The target is a DUF3826 domain-containing protein from Bacteroides acidifaciens, possibly just one domain of it.

Target sequence: MKGLRRVLTEEQIEQILDKYTVGKVAFTLKGYQAIVPNMTEEETAFVLEQLKLAREQAIDYKNMKQISAVFEIYKTKCEQYFNEHGRNWRQMFKDYVNKRNAEKKAQGKKK

Starting nanobody, numbered sequentially rather than by an antibody scheme: DVQLQASGGGSVQAGGSLRLSCVASQNINTFTFMGWYRQVPGSQRERVALIADGVTVYAGSVEGRFTISRDNAKNSIYLQMNNLKPEDSAVYYCRAFRRRGYWGQGTQVTVSS

Modelled complex:
Amino acid sequence: MKGLRRVLTEEQIEQILDKYTVGKVAFTLKGYQAIVPNMTEEETAFVLEQLKLAREQAIDYKNMKQISAVFEIYKTKCEQYFNEHGRNWRQMFKDYVNKRNAEKKAQGKKK
Amino acid sequence: DVQLQASGGGSVQAGGSLRLSCVASQNINTFTFMGWYRQVPGSQRERVALIADGVTVYAGSVEGRFTISRDNAKNSIYLQMNNLKPEDSAVYYCRAFRRRGYWGQGTQVTVSS
């Protein structure tokens, strides 16, 4: 309650949210690279442009829930892009999940 | 026309460090992303690191050891490679992308055990 309010200025809050949104872009791109087989540079550029727009739109919000909602809009646009450009997003995601589940079993998960 | 000149390769012992540089003939702010790729003979080029305005992404095999950075004033990107391993031996290429991709010439990195 007391010391937290005195330490966090508006400028400090914006810096924290800025770092959070940069991390969200990096994490999301890494996720796409894991899901999309042989992800092309053109696909990478499209995803980066959408995530940049998400970050710019999210900068006006002051909480993580609103920021996440903005990012979900652009994630939907990326999924549509993949479906319109020679991919099958649902199938790629299903394959990724199955691969990850198979890897967990191979690591000798007990009972 | 975009020209990329990579340099800084060489031979080092395992555990050593190298710093690669790539100078672009155009303003690097105009690229959607830039990055470093590497290639071992008989394999396809693989992405090592990518940088796009404030965002960096690394291959899992180099994360924590390599750092990509950019210097807009020098129209350059860099790859600081620390704790090098024999598996990092490859020809390293600078890449820039704006509607299409552009390659630099490769620079050889050789890490001996």

Nothing here is measured; every structure and every effect on binding is a computed prediction.

The first trial is Gly101Leu, in the binder's CDR3, where the glycine makes no consistent contact with the target. In this variant, the binder's predicted hold on the target is far weaker. It cannot be placed on the target with any confidence, and no lost contact explains why. Glycine can adopt backbone angles that leucine cannot, so the loop may need it to keep its shape. The starting sequence remains the working design.

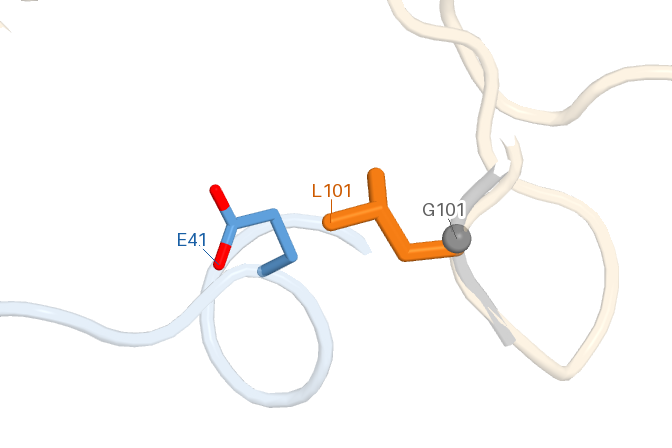
Gly101Leu near the target's Glu41, with the old residue in gray, the new side chain in orange and target residues in blue. These views use one predicted model apiece and draw its polar contacts as dashes; a bond that most other predictions lack is treated as absent in the text.

Phe97Tyr alters a CDR3 ring that lies against the target's Glu41, Glu42 and Ala45. Introducing it raises the binder's predicted affinity. The tyrosine still rests on Glu41 and Ala45, though no longer on Glu42, and forms no new hydrogen bond, so the contacts leave the gain unexplained. Possibly a ring with a polar tip is more comfortable at this acidic, exposed part of the helix. Tyr97 enters the working design.

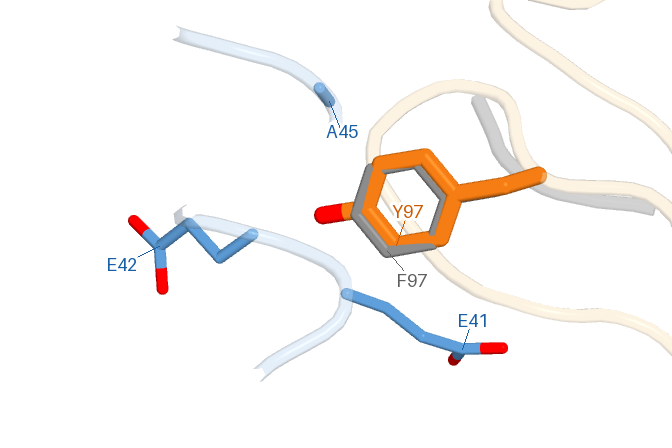
Phe97Tyr with the target's Glu41, Glu42 and Ala45.

Val57Asn changes a CDR2 residue that leans on the target's Leu29. This variant is predicted to bind better than the working design. The asparagine keeps the Leu29 contact and adds a hydrogen bond to the target's Gln33, which valine's side chain cannot make and which probably contributes to the gain. Elsewhere, the binder's Thr32 leaves the target's Leu48 and hydrogen-bonds to its Glu49, while the binder's Asp53 forms a salt bridge with the target's Lys52. The mutation is carried forward.

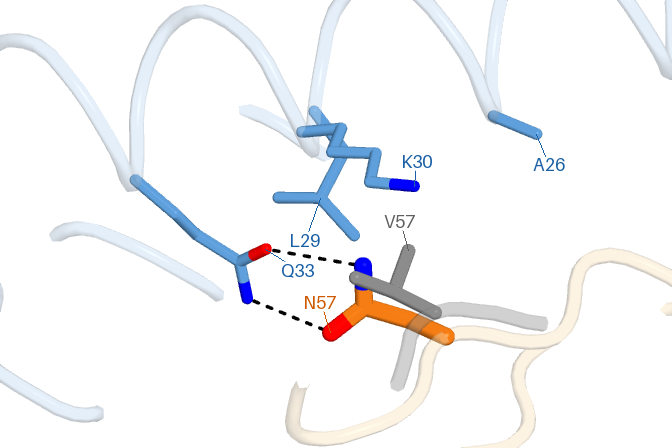
Val57Asn with the target's Ala26, Leu29, Lys30 and Gln33.

Tyr97Lys puts a flexible, positively charged chain in place of the CDR3 ring that covers the target's Glu41 and Ala45. Were the binder to take it on, the expected result would be a large loss of binding. The modelling finds no reliable arrangement for the complex. Although lysine complements the nearby glutamates in charge, it lacks a broad, flat face to lay against the helix, and that face seems to matter more. Tyr97 stays.

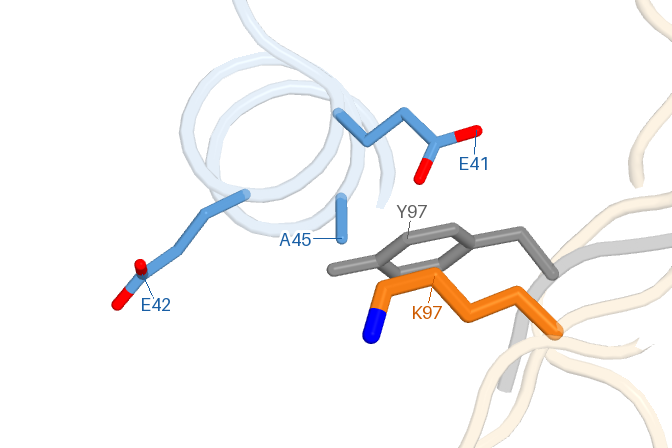
Tyr97Lys with the target's Glu41, Glu42 and Ala45.

Phe33Thr shrinks a CDR1 side chain that spans the target's Glu41, Thr44, Ala45 and Leu48. The predicted affinity it confers trails that of the working design by a wide margin. Threonine reaches only Glu41, and the binder shifts: its Thr32 loses the target's Glu49 and its Ala52 loses the target's Leu48, while a few new contacts form elsewhere. The phenylalanine probably acts as an anchor, covering two turns of helix and holding its neighbors in position. It is retained.

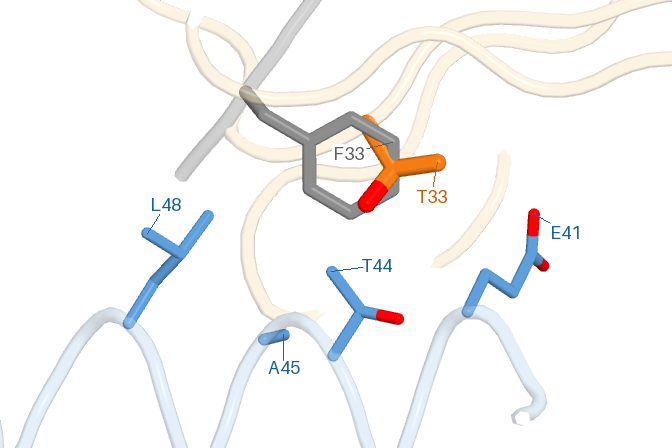
Phe33Thr with the target's Glu41, Thr44, Ala45 and Leu48.

Gly54Lys adds a side chain at a CDR2 position that only grazes the target's Val22. In this variant, the binder's modelled hold on the target is stronger. The lysine lies along Val22 and forms a salt bridge with the target's Asp18, and the binder's Asp53 switches its own salt bridge from the target's Lys52 to Arg55. Both parts of lysine appear useful here, the hydrocarbon stem covering a nonpolar residue and the charged tip reaching an acid beyond it. The working design now carries Phe97Tyr + Val57Asn + Gly54Lys.

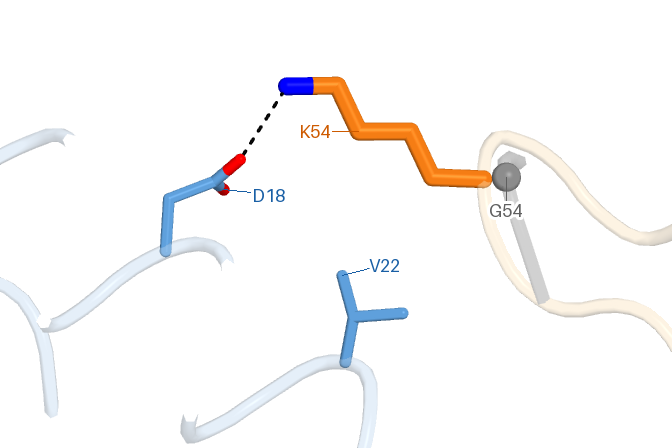
Gly54Lys with the target's Asp18 and Val22.

Asn57Glu replaces the CDR2 amide that touches the target's Leu29 and hydrogen-bonds to its Gln33. Introducing it lowers the binder's predicted affinity. Glutamate makes both of the same contacts, so these do not account for the drop. It may be that a charged group costs more to strip of water beside a leucine, or that the longer chain fits less easily. Asn57 is kept.

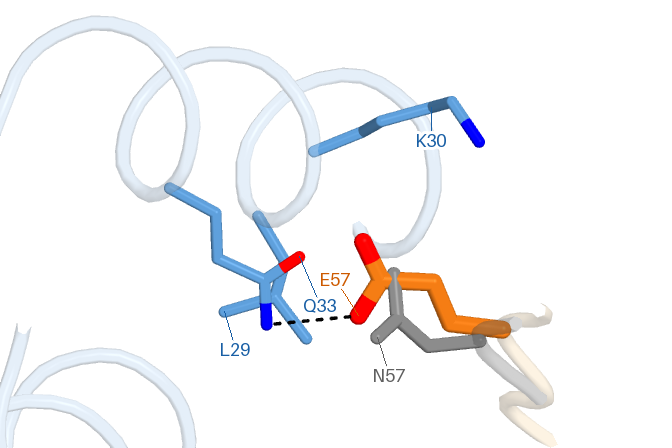
Asn57Glu with the target's Leu29, Lys30 and Gln33.

Asn57Trp brings a bulky aromatic group to the same site, where the binder's asparagine meets the target's Leu29 and Gln33. This variant is predicted to bind far worse than the working design. Tryptophan spreads across Leu29, Lys30 and Gln33, but the hydrogen bond to Gln33 is gone, as is the one between the binder's Thr32 and the target's Glu49. The large ring probably nudges the binder out of its seat. Taken with valine and glutamate, this suggests a preference for a small, neutral, polar residue, and the working design is unchanged.

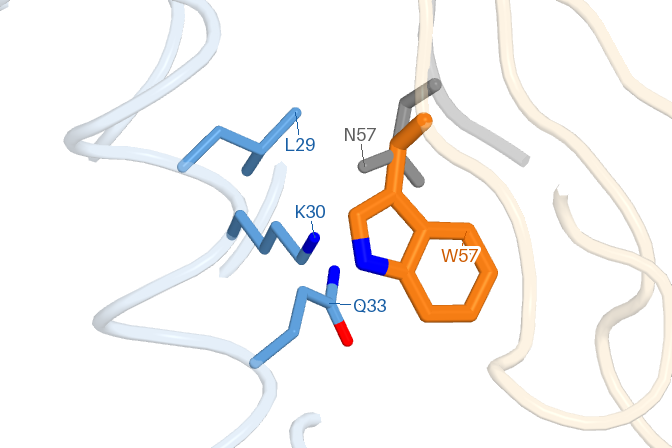
Asn57Trp with the target's Leu29, Lys30 and Gln33.

Ala52Pro changes a CDR2 residue whose methyl group sits against the target's Leu48. With proline here, the expected result is a large loss of binding. No dependable placement of the binder emerges. Proline adds bulk, restricts the backbone and removes an amide hydrogen, any of which could disturb a closely fitted spot just ahead of the binder's Asp53, Lys54 and Val55. Ala52 stays.

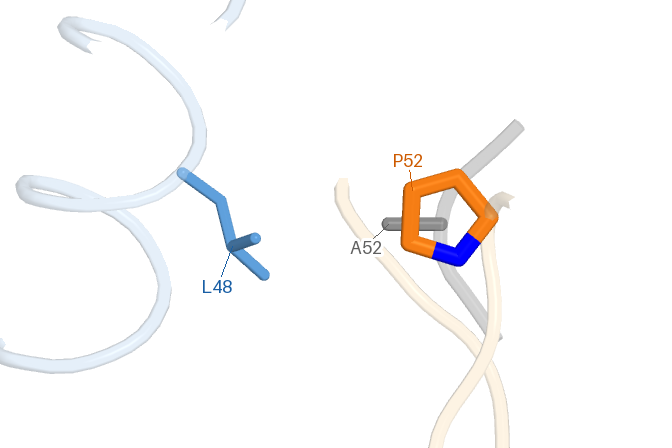
Ala52Pro near the target's Leu48, with the variant laid onto the earlier design's pose.

Tyr97Gly removes the CDR3 side chain resting on the target's Glu41 and Ala45. Its predicted affinity falls far short of the working design's. The modelled complex is too uncertain to show specific contacts. Glycine leaves nothing to cover the helix and may also loosen the loop, which fits the view that the ring provides essential shape. The tyrosine is retained.

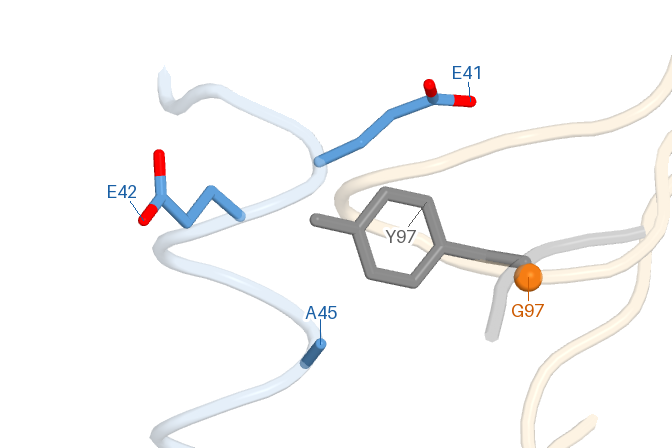
Tyr97Gly near the target's Glu41, Glu42 and Ala45, with the variant laid onto the earlier design's pose.

Leu50Met alters a CDR2 residue that brushes the target's Leu29, Thr44 and Leu48. In this variant, the binder's computed hold on the target is weaker. Methionine makes firmer contact with both leucines, while the binder's Thr32 loses its close fit against the target's Glu49. The local gain may be paid for by that loss, or by the cost of immobilizing a more flexible side chain. The working design keeps Leu50.

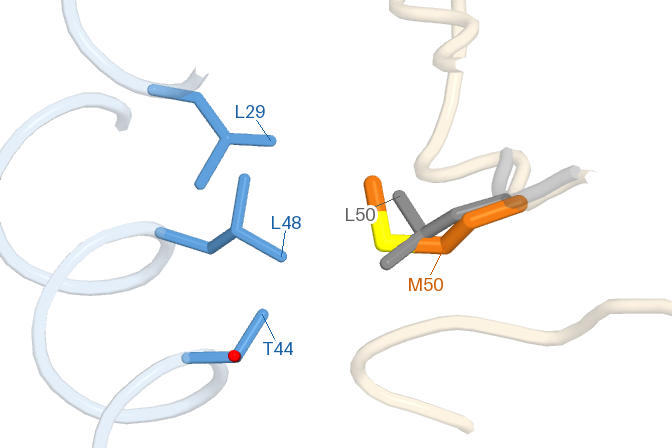
Leu50Met with the target's Leu29, Thr44 and Leu48.

Tyr97Arg sets a guanidinium group where the binder's ring lies over the target's Glu41 and Ala45. Introducing it sharply lowers the predicted affinity. Arginine does form a salt bridge with Glu41, but it gives up the ring's snug contact with both residues, and the binder's Phe33 loses the target's Thr44. The binder's Arg95 already pairs with Glu41, so a second positive charge probably adds too little to replace the aromatic surface. The mutation is dropped.

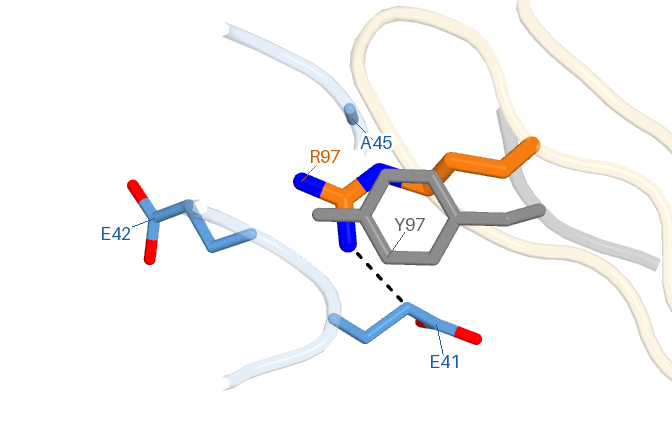
Tyr97Arg with the target's Glu41, Glu42 and Ala45.

Arg95Thr substitutes a short, neutral residue for the CDR3 arginine that forms a salt bridge with the target's Glu41. This variant is predicted to bind much worse than the working design. The binder adopts a different pose, in which the threonine hydrogen-bonds to the target's Gln66, away from the original site. That move suggests the salt bridge helps decide where the nanobody docks, a job for which threonine has neither the reach nor the charge. Arg95 stays.

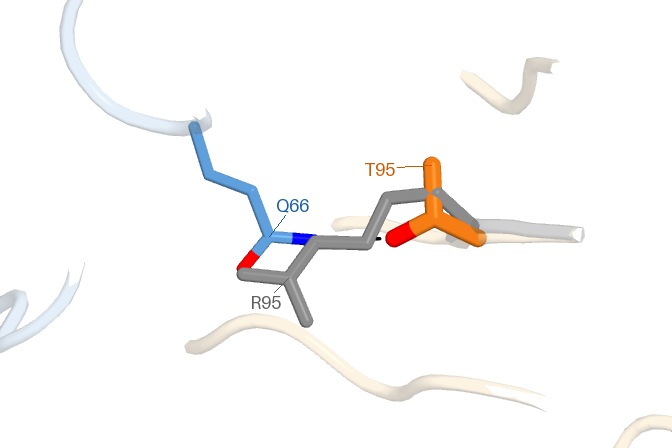
Arg95Thr with the target's Gln66, showing the old binder laid onto the new pose.

Ala52Val enlarges the small CDR2 residue facing the target's Leu48. Were the binder to adopt it, the expected result would be a loss of binding. Valine still meets Leu48, and the binder's Val55 picks up the target's Val22, so the contacts offer no clear cause. Since proline is also unfavorable, the position may have little room for more than a methyl group. The alanine is kept.

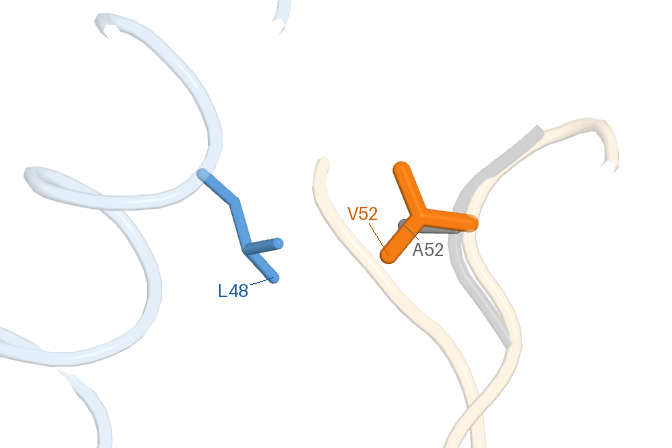
Ala52Val with the target's Leu48.

Thr32Arg changes a CDR1 residue that sits against the target's Ala45 and Glu49 and hydrogen-bonds to the latter. The predicted affinity it confers trails that of the working design. Arginine keeps Ala45 but abandons Glu49 for a salt bridge with the target's Glu42, which the binder's Tyr97 now also touches and hydrogen-bonds to. An exposed ion pair on a long, mobile chain is probably worth less here than threonine's compact fit. Thr32 remains.

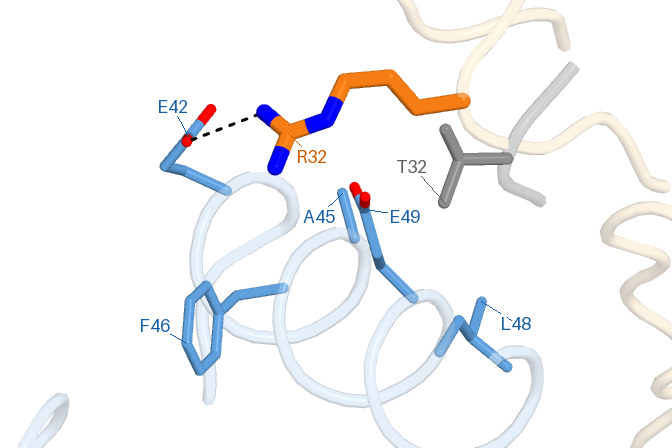
Thr32Arg with the target's Glu42, Ala45, Phe46, Leu48 and Glu49.

Tyr97His offers a smaller, more polar ring in place of the CDR3 tyrosine on the target's Glu41 and Ala45. In this variant, the binder's predicted hold on the target is far weaker. Histidine touches only Ala45. The binder's Arg95 settles closer against Glu41, but its Thr32 loses the hydrogen bond to the target's Glu49 and its Phe33 loses the target's Thr44. Aromatic character alone seems insufficient, and the site apparently needs the size of a six-membered ring. Tyr97 is retained.

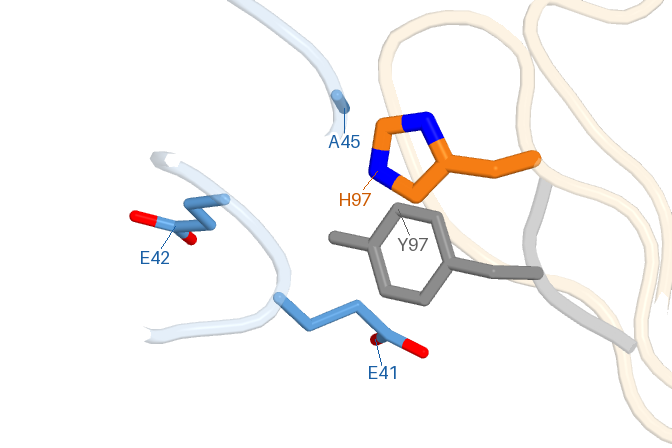
Tyr97His with the target's Glu41, Glu42 and Ala45.

The best design overall is Gly54Lys + Val57Asn + Phe97Tyr. It is predicted to bind far better than the starting nanobody, and its interface is modelled with confidence.

Final sequence: DVQLQASGGGSVQAGGSLRLSCVASQNINTFTFMGWYRQVPGSQRERVALIADKVTNYAGSVEGRFTISRDNAKNSIYLQMNNLKPEDSAVYYCRAYRRRGYWGQGTQVTVSS

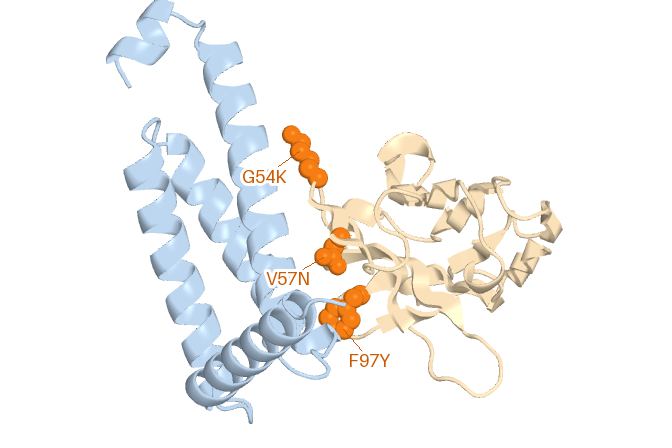
The whole final complex, with the target in pale blue, the binder in pale orange and the side chains that differ from the start as orange spheres.

The predictions favor a binder that engages two helical stretches of the target. Along the stretch from Glu41 to Glu49, they call for two large rings: the binder's Phe33 across Glu41, Thr44, Ala45 and Leu48, and its Tyr97, ahead of phenylalanine, over Glu41 and Ala45. The target's Glu41 is the polar focus, taking a salt bridge from the binder's Arg95 and a hydrogen bond from its framework Tyr37. Around this core, compact residues fare best, with the binder's Thr32 at the target's Glu49 and its Ala52 at the target's Leu48.

Along the target's stretch from Asp18 to Gln33, the predictions favor side chains that combine nonpolar contact with a well-placed polar tip. The binder's Lys54 covers Val22 and pairs with Asp18, and its Asn57 touches Leu29 and hydrogen-bonds to Gln33. Further support, not tested by mutation, comes from the binder's Val55 against the target's Val25 and Ala26, its Glu63 paired with the target's Lys30, and its Asp53 paired with the target's Arg55.

In the binder, the predictions argue against shrinking the rings at 33 and 97, removing the charge at 95, enlarging 52, placing a bulky or acidic residue at 57, and exchanging Leu50 for methionine or Gly101 for leucine. They also discourage adding positive charge at 32 or 97 simply because the facing helix is acidic. The new salt bridge that accompanies a predicted gain comes from a position that was nearly unused, whereas those that replace a well-fitted side chain accompany predicted losses.